A tryptophan in a surface loop is the landmark of this site on the target, a pyridoxamine 5'-phosphate oxidase N-terminal domain-containing protein. The site also takes in methionines, several arginines and aspartates, and a stretch of helix. The binder is an antibody Fv. The structures are models, and every effect on binding comes from computation rather than experiment.

Target: MSSLDSILKNSLSQASPHTKEVYSQNPLTANEVIELANSRVLTLAATVRPDGRPHLSPTDLVVVDGVFYLGVDMSMARYRNLRQNPAVTVMLADGWKRQAILEGNADFLDMKSETARGVLEAQKKKYGWVTDALAEFRPAKAFTWKTK

Starting Fv: VH: DVQLQESGPSLVKPSQTLSLTCSVTGDSAGRFDLSWIRKFPGNRLEYMGYVEFEGETEYNPSLKSRISITRDTSKNQYYLDLNSVTTEDTATYYCANSGLNYWGQGTLVTVSA VL: DIVLTQSPATLSVTPGNSVSLSCRASQSADYALHWYQQKSHESPRLLIKAVSFRMSGIPSRFSGSGSGTDFTLSINSVETEDFGMYFCQQSFDGPSTFGGGTKLEIK

Modelled complex:
């Protein structure tokens, strides 16, 4: 059983009664979350500014060997936000049909590593571009929903 | 895929404001972070700054008092304004994505009396 | 600001020979050092990202190496379409900066 399967299960079991009721009716499986993350759906990242205010923006997200990675250019506020606070929430949305909210932390890769090279290839394949930095995103909680 | 095109006047007088537009087409460009770069005579490149999808900006400190980068979300267009220009601002101006993977064709702006 | 110094300023080479272009940073740029080619009347073209990641469509004769403050772009068996300007760029710290360029020209 993948760690994402455990995260999905534990997130519901530990949720408030209302949250459990809402998100248990039509959840995505771990494989469906990975499939959604590999598609070109609306993908947003919420990060924390130095003053504590939220920052929301589109983000690159790729999955390599079951691990999530964010692409971020070093010139951007998102880079500075993640450098000082690794907390990030990612939302994947295929309109109203399928949605995943993934809460966790992101840590930057050594860009000279073999891992970073592989992630850059995946990023280029998915988007046609690459970013200056890459961060491994590790979800700790996940809430998902699909229509019927 | 993304395509970038700079436009604006090719001649600007000293003390005026240099104003350029970058038009972005292709993918849903409303989520595009855009940078401006210029190349001086003599092949020196300078990173000028960027604007995020949400409107947040960051400018090269050497230009901060004179530069403004904005966008019009309804037109998928990005704008560069550089105030109080001198002949030293004569350059070819490029727009590019934040990671500088895609560049426009560039537009030469001459600052001359 | 991180100052990037490229050498030589001009490099004359006979096609078929190999060359190395140097980029030195005034302080560490770590892994955030990128290489561009610009031919006459064209926009810069990203060749190599993050020291050694070759972009799609870039011939395998191009390679990058180095770390910290010393970086090299190598071109094995230079071809006539390779002549032009080459720039390095850092995105590690402060405002992004470019090197002064190396002109690669036919000998």
């Amino acid at each position: 059983m993948s760690s994402l399967d455990s995260i999905l299960k534990n997130s519901l079991s530990q949720a408030s009664p209302h949250t459990k009721e809402v998100y248990s009716q039509n959840p995505l499986t771990a494989n469906e979350v990975i499939e959604l993350a590999n598609s070109r759906v609306l993908t947003l990242a919420a990060t924390v500014r130095p003053d504590g205010r939220p920052h929301l923006s589109p983000t690159d997200l790729v999955v390599v060997d079951g691990v999530f990675y964010l692409g971020v250019d070093m010139s951007m506020a998102r880079y500075r936000n993640l450098r000082q606070n690794p907390a990030v929430t990612v939302m994947l949305a295929d309109g109203w049909k399928r949605q995943a909210i993934l809460e966790g932390n992101a840590d930057f890769l050594d860009m000279k590593s073999e891992t970073a090279r592989g992630v850059l290839e995946a990023q280029k394949k998915k988007y046609g571009w690459v970013t200056d930095a890459l961060a491994e995103f590790r979800p700790a909680k996940a809430f998902t929903w699909k229509t019927k | 895929d993304v395509q970038l095109q700079e436009s604006g006047p090719s001649l600007v007088k000293p003390s005026q404001t240099l104003s350029l537009t970058c038009s972005v087409t292709g993918d849903s460009a409303g989520r595009f972070d855009l940078s401006w770069i210029r190349k001086f005579p003599g092949n020196r490149l300078e990173y000028m700054g960027y604007v995020e999808f949400e409107g947040e900006t960051e400018y090269n400190p050497s230009l901060k008092s004179r530069i403004s980068i904005t966008r019009d979300t309804s037109k998928n267009q990005y704008y560069l304004d550089l105030n109080s220009v001198t002949t030293e601002d004569t350059a070819t101006y490029y727009c590019a994505n934040s990671g500088l993977n895609y560049w426009g064709q560039g537009t030469l702006v001459t600052v001359s009396a | 600001d991180i100052v990037l110094t490229q050498s030589p300023a001009t490099l004359s080479v006979t096609p078929g020979n190999s060359v190395s272009l140097s980029c030195r940073a005034s302080q560490s740029a770590d892994y955030a050092l990128h290489w561009y080619q610009q031919k006459s009347h064209e926009s810069p073209r990203l060749l190599i990202k993050a020291v050694s990641f070759r972009m799609s469509g870039i011939p395998s004769r191009f390679s990058g190496s180095g770390s910290g403050t010393d970086f090299t772009l190598s071109i094995n068996s230079v071809e006539t379409e390779d002549f032009g300007m080459y720039f390095c760029q850092q995105s590690f710290d402060g405002p992004s900066t470019f090197g002064g360029g190396t002109k690669l020209e036919i000998k």

Numbering runs sequentially along each chain, without an antibody scheme. Binder residues are marked VH or VL, and unmarked residues are the target's. Each mutant is built on and compared with the reference, the best design so far.

Does VH D33→A + VH N101→I retain, exceed or fall short of the starting design's predicted binding? It falls far short. In the reference, VH D33 lies against M76 and forms a salt bridge with R78, while VH N101 rests on W129 and hydrogen-bonds to the V130 backbone. Neither new side chain can make those polar links, but the mutant cannot be placed reliably, and either swap could be responsible.

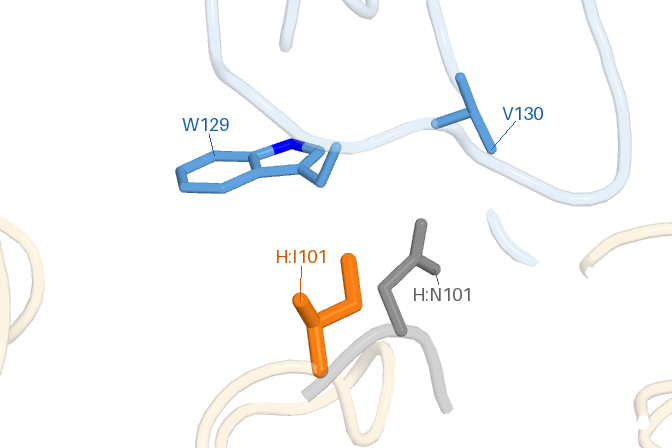
VH N101→I beside W129 and V130, with the old side chain gray, the new one orange and target residues blue. These views use one predicted model apiece and draw its polar contacts as dashes; only those that persist from model to model count as bonds in the text.

Is a gain, a loss or no change predicted from VH F53→L + VH E58→L? A loss. In CDR-H2, VH F53 covers P58 and VH E58 pairs with R80. Leucine offers no flat ring to the proline and no charge to the arginine. Either could matter, and the mutant's position is too uncertain to tell.

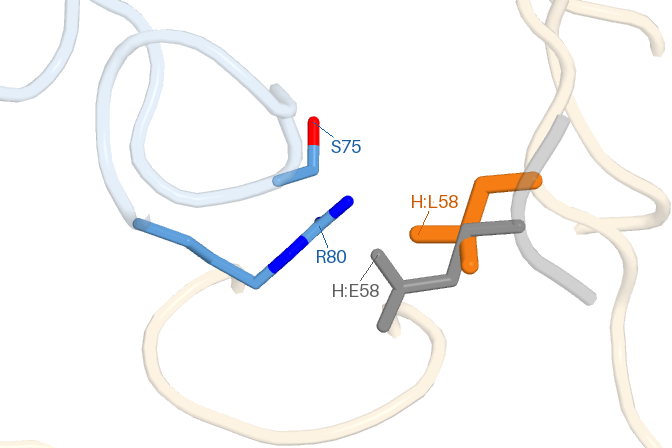
VH E58→L with S75 and R80.

If only improvements count, does VH S98→R qualify? It doesn't; predicted binding drops sharply. The serine, in CDR-H3, hydrogen-bonds to D73. Arginine might seem a natural partner for an aspartate, yet no dependable bound structure emerges. It is probably too long for the space, and nearby R78 may repel it.

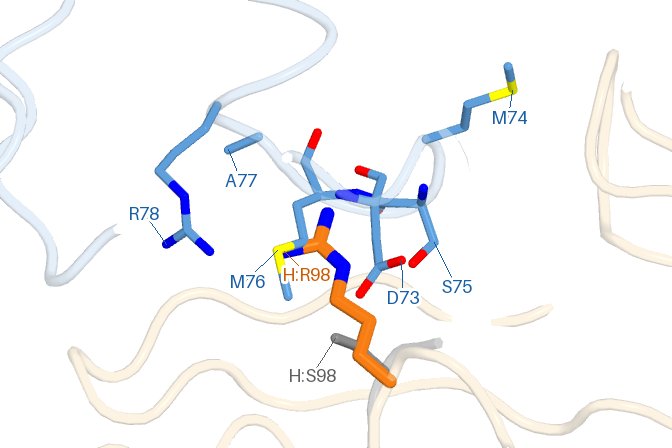
VH S98→R laid onto the earlier design's pose, beside the stretch from D73 to R78.

Is modelled binding stronger or weaker with VH E54→D + VL S52→D? Stronger. In CDR-L2, VL D52 turns a hydrogen bond with R117 into a salt bridge. The shorter VH D54 gives up contacts with L56 and S57 and hydrogen-bonds to H55, while VH R31 now lies near the like-charged R40. The salt bridge is a plausible source of the gain, though neither swap is tested alone. Both enter the reference.

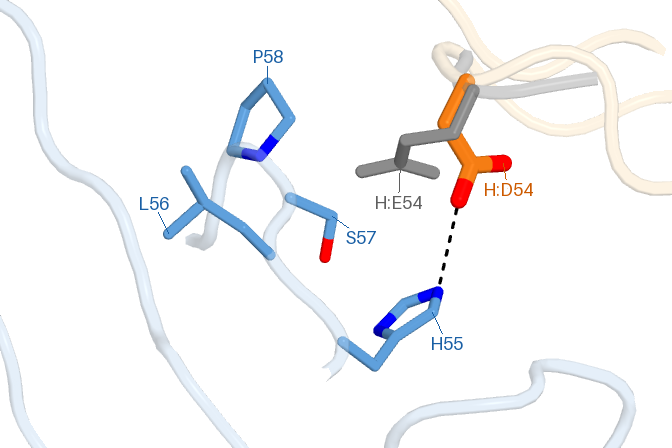
VH E54→D with H55, L56, S57 and P58.

Made on this new reference, does VH S98→R match, beat or trail it in predicted binding? It trails by a wide margin. The serine's bond to D73 is given up again, with no trustworthy pose in return. The repeat suggests a local problem of fit that the changes elsewhere leave untouched.

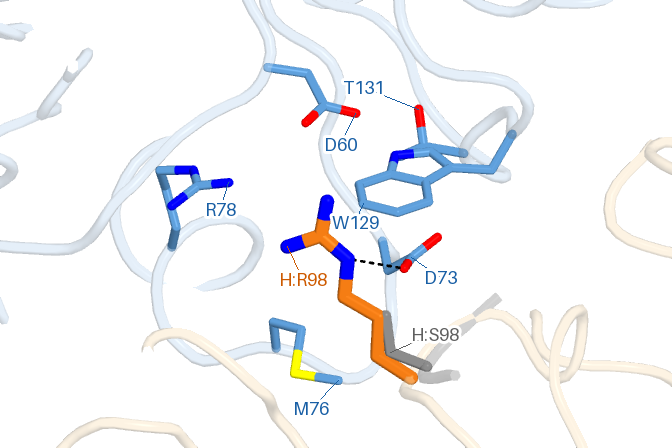
VH S98→R among D60, D73, M76, R78, W129 and T131.

What is computed for VH D33→E + VL F53→M: gain, loss or no change? A large loss. VH E33 still touches M76. VL F53 had spread across L120, E121 and K124 on the helix, whereas methionine reaches only L120 and V130. VH S28 also loses R40 and W129, and new links from VL H34 to D132 and VL K49 to D73 do not compensate. A broad ring may suit the helix better than a flexible chain, though the longer acid could share the blame.

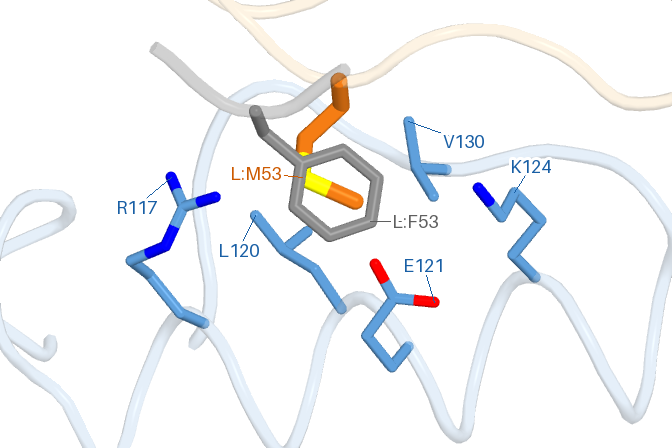
VL F53→M with R117, L120, E121, K124 and V130.

Would VH S98→Y + VL A32→R make a shortlist of predicted improvements? No; computed binding falls steeply. VH S98 bonds to D73 and VL A32 sits against M74, and with both enlarged the model finds no convincing arrangement. Crowding would fit the earlier arginine results at VH 98, but the VL swap may contribute too.

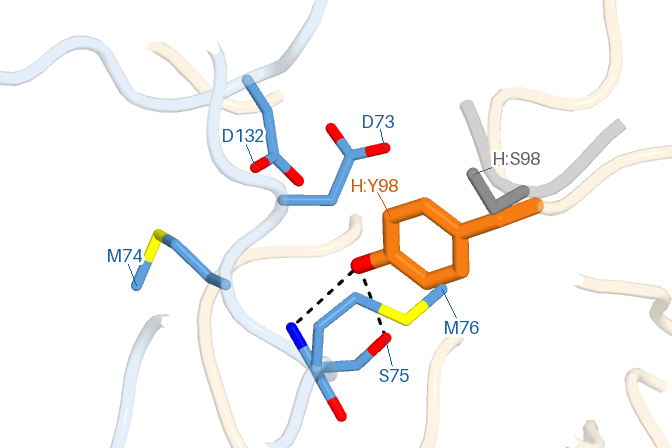
VH S98→Y with D73, M74, S75, M76 and D132.

Which word fits the predicted binding of VL R54→K + VL S91→G + VL G94→S, stronger or weaker? Stronger. VL 91, in CDR-L3, trades its hydrogen bond to D132 for a backbone-to-backbone bond with S75. VL H34 now bonds to D132, VL A32 leans on it, and VL D30 meets M74, although a few VH contacts lapse, including VH D54 with H55. VL 54 only grazes K124 before and after, and VL 94 makes no lasting contact. Glycine may let the loop settle closer, but the gain belongs to the set, and all three are kept.

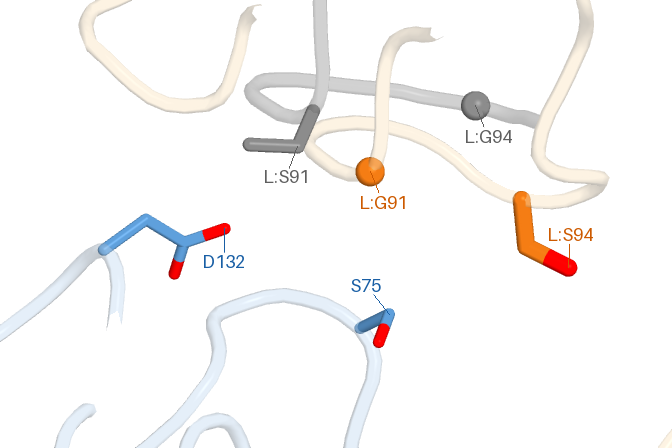
VL S91→G + VL G94→S with S75 and D132.

Does VH Y102→E + VL Y31→Q + VL H34→L keep, surpass or fall below the reference's modelled binding? It falls far below. The swaps remove rings that lie on W129, M111 and D132 respectively, and leucine cannot replace the histidine's hydrogen bond to D132. With no reliable structure for the mutant, the damage cannot be apportioned.

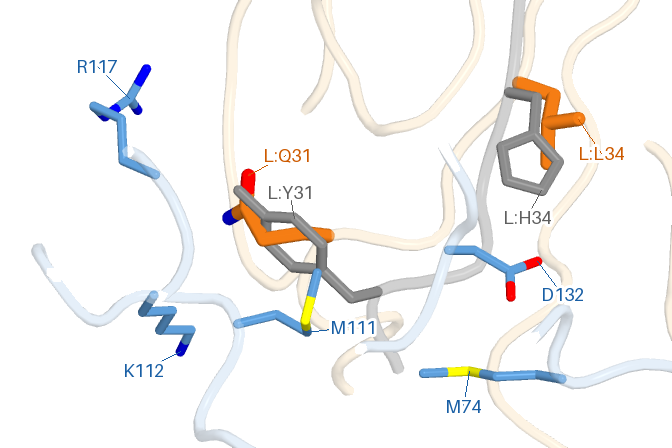
VL Y31→Q + VL H34→L with M74, M111, K112, R117 and D132.

Gain, loss or no change in predicted binding from VH N101→W? Essentially no change. Tryptophan rests on W129 as asparagine does and adds no new partner. There seems to be room here, but no reward for bulk alone. The asparagine stays.

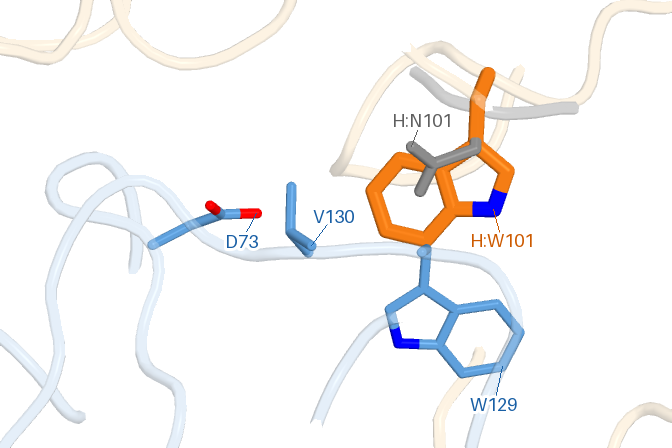
VH N101→W with D73, W129 and V130.

With room only for mutants that improve binding, does VH N101→H qualify? It does; predicted binding rises. Histidine keeps the W129 contact and restores the hydrogen bond to the V130 backbone, which asparagine made at the start but no longer makes in the reference. A compact polar ring apparently does both jobs, where tryptophan only packs. This swap, isolated as the cause, joins the reference.

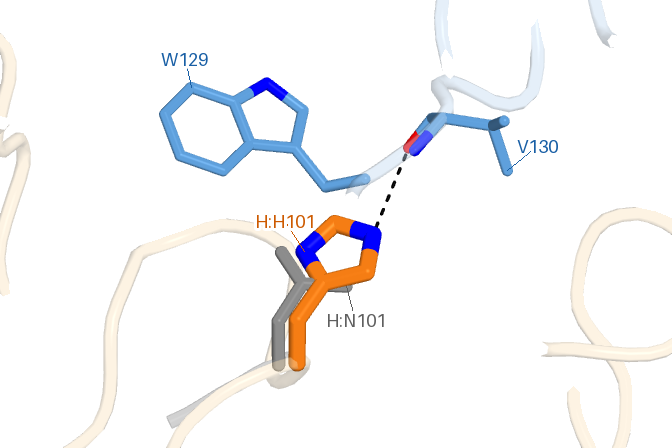
VH N101→H with W129 and V130.

Is VH Y50→F + VH Y102→F expected to bind more strongly or more weakly? Neither; about equally. The phenylalanines lie on M76 and W129 just as the tyrosines do, suggesting that the hydroxyls add little in this design. The reference keeps its tyrosines.

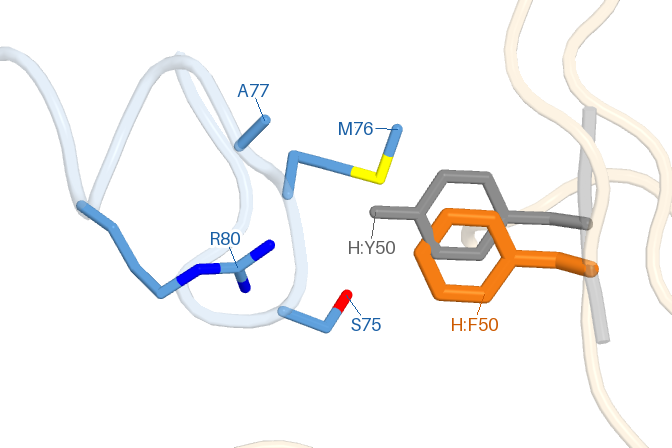
VH Y50→F with S75, M76, A77 and R80.

Does VH S28→F + VH Y102→D retain, exceed or fall short of the reference's computed binding? It roughly retains it. In CDR-H1, VH S28 only brushes R40 and W129, while phenylalanine packs against both and against Y127. VH D102, however, loses the tyrosine's hold on W129, and VH S98 leaves M76. A gain and a loss may be cancelling, or both swaps may matter little. Neither is carried forward.

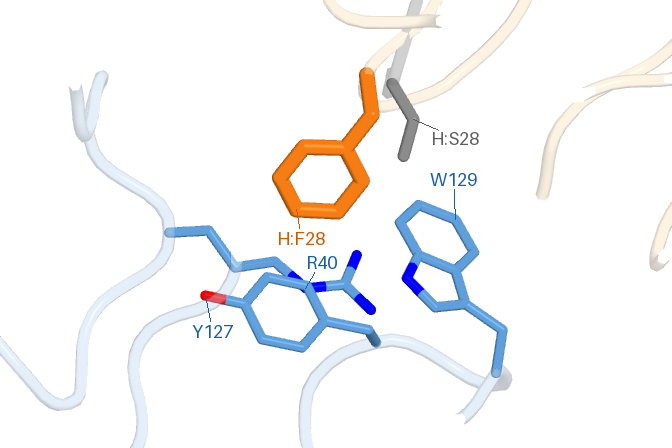
VH S28→F with R40, Y127 and W129.

Do the predictions show gain, loss or no change for VH R31→L + VL F92→R? A gain. VH R31 touches P58 but holds its positive charge close to R40. Leucine removes that pairing and settles on W129, and VH D33 regains M76. VL R92, meanwhile, only skims M74, where phenylalanine had packed. Relieved repulsion and nonpolar contact at VH 31 are the likelier explanation, although the swaps are not separated. Both pass into the reference.

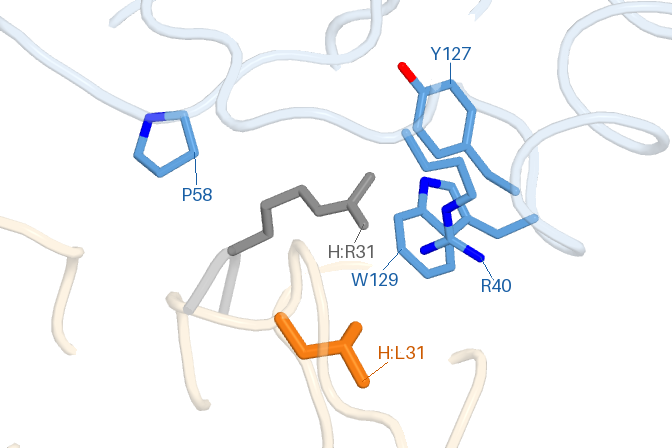
VH R31→L with R40, P58, Y127 and W129.

Does VH Y50→F + VL F53→G + VL R92→K earn a place as a predicted improvement? It doesn't; modelled binding goes down. Glycine abandons L120, E121 and K124 and hardly reaches V130. VH F50 keeps M76 but loses a bond to the S75 backbone, and VL 92 remains marginal. VL K54 and VL M55 pick up contacts, while VH H101 loses its V130 bond. Since VH Y50→F was tolerated in an earlier pair, the missing VL ring is the main suspect.

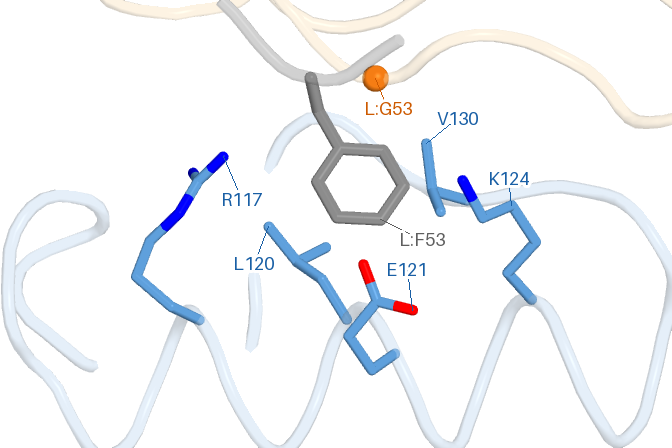
VL F53→G with R117, L120, E121, K124 and V130.

Stronger or weaker predicted binding with VH A29→L + VL A32→D? Much weaker. VL D32 touches M74 and D132 as alanine does, but sets one negative charge against another. Nearby, VL D30 loses M74, VL Y31 loses M111, and the salt bridge from VL K49 to D73 breaks. VH 29 also loses its backbone bond to R40, and a few new VH contacts do not make up the difference. Repulsion is a likely cause, though the leucine may add to it.

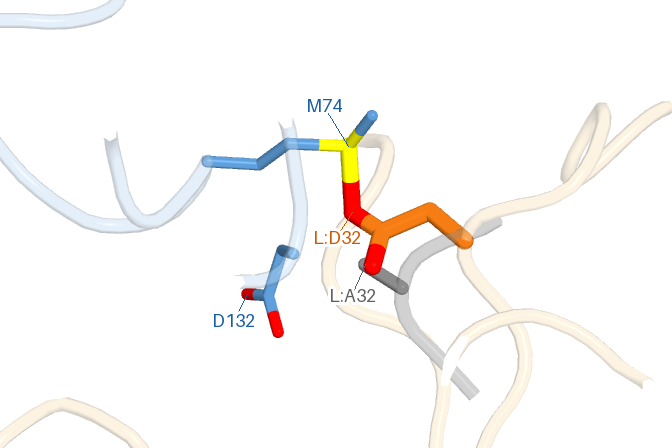
VL A32→D with M74 and D132.

The best design overall is the reference left by VH R31→L + VL F92→R. It carries VH R31→L + VH E54→D + VH N101→H and VL S52→D + VL R54→K + VL S91→G + VL F92→R + VL G94→S. Its interface is modelled with confidence, and its predicted binding is far better than the starting design's.

Final Fv: VH: DVQLQESGPSLVKPSQTLSLTCSVTGDSAGLFDLSWIRKFPGNRLEYMGYVEFDGETEYNPSLKSRISITRDTSKNQYYLDLNSVTTEDTATYYCANSGLHYWGQGTLVTVSA VL: DIVLTQSPATLSVTPGNSVSLSCRASQSADYALHWYQQKSHESPRLLIKAVDFKMSGIPSRFSGSGSGTDFTLSINSVETEDFGMYFCQQGRDSPSTFGGGTKLEIK

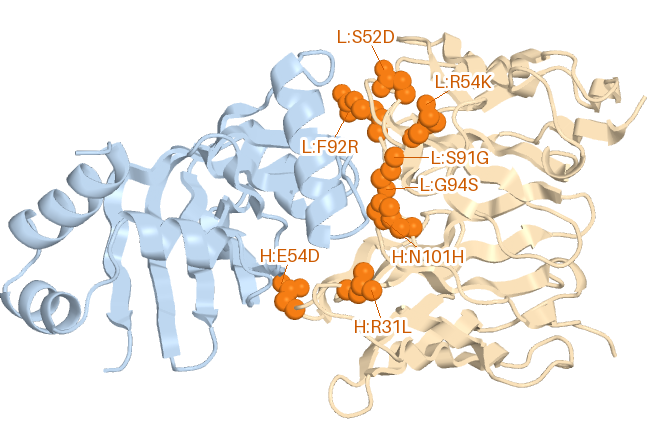
The final complex, with the target pale blue, the binder pale orange and side chains that differ from the start as orange spheres.

So what does this target want from a binder? The predictions favor surrounding W129 with a nonpolar side chain at VH 31, a ring at VH 102, and a histidine at VH 101 that also bonds to the V130 backbone. They favor aromatic cover elsewhere too: VL F53 on the helix from L120 to K124, VL Y31 on M111, VH F32 and VH F53 on P58, and VH Y50 on M76.

The favored design meets the target's arginines with acids, placing VL D52 at R117, VH D54 and VH E56 at R49, and VH E58 at R80. It answers D73 with VL K49 and D132 with VL H34. Near the loop from D73 to M76, it keeps VH S98, VL A32 and VL G91 small.

The clearest thing to avoid is arginine at VH 98. On the evidence of combined swaps, the predictions also disfavor other bulk there or at VL 32, replacing VH D33, removing the ring at VL 53, and placing like charges beside D132 or R40.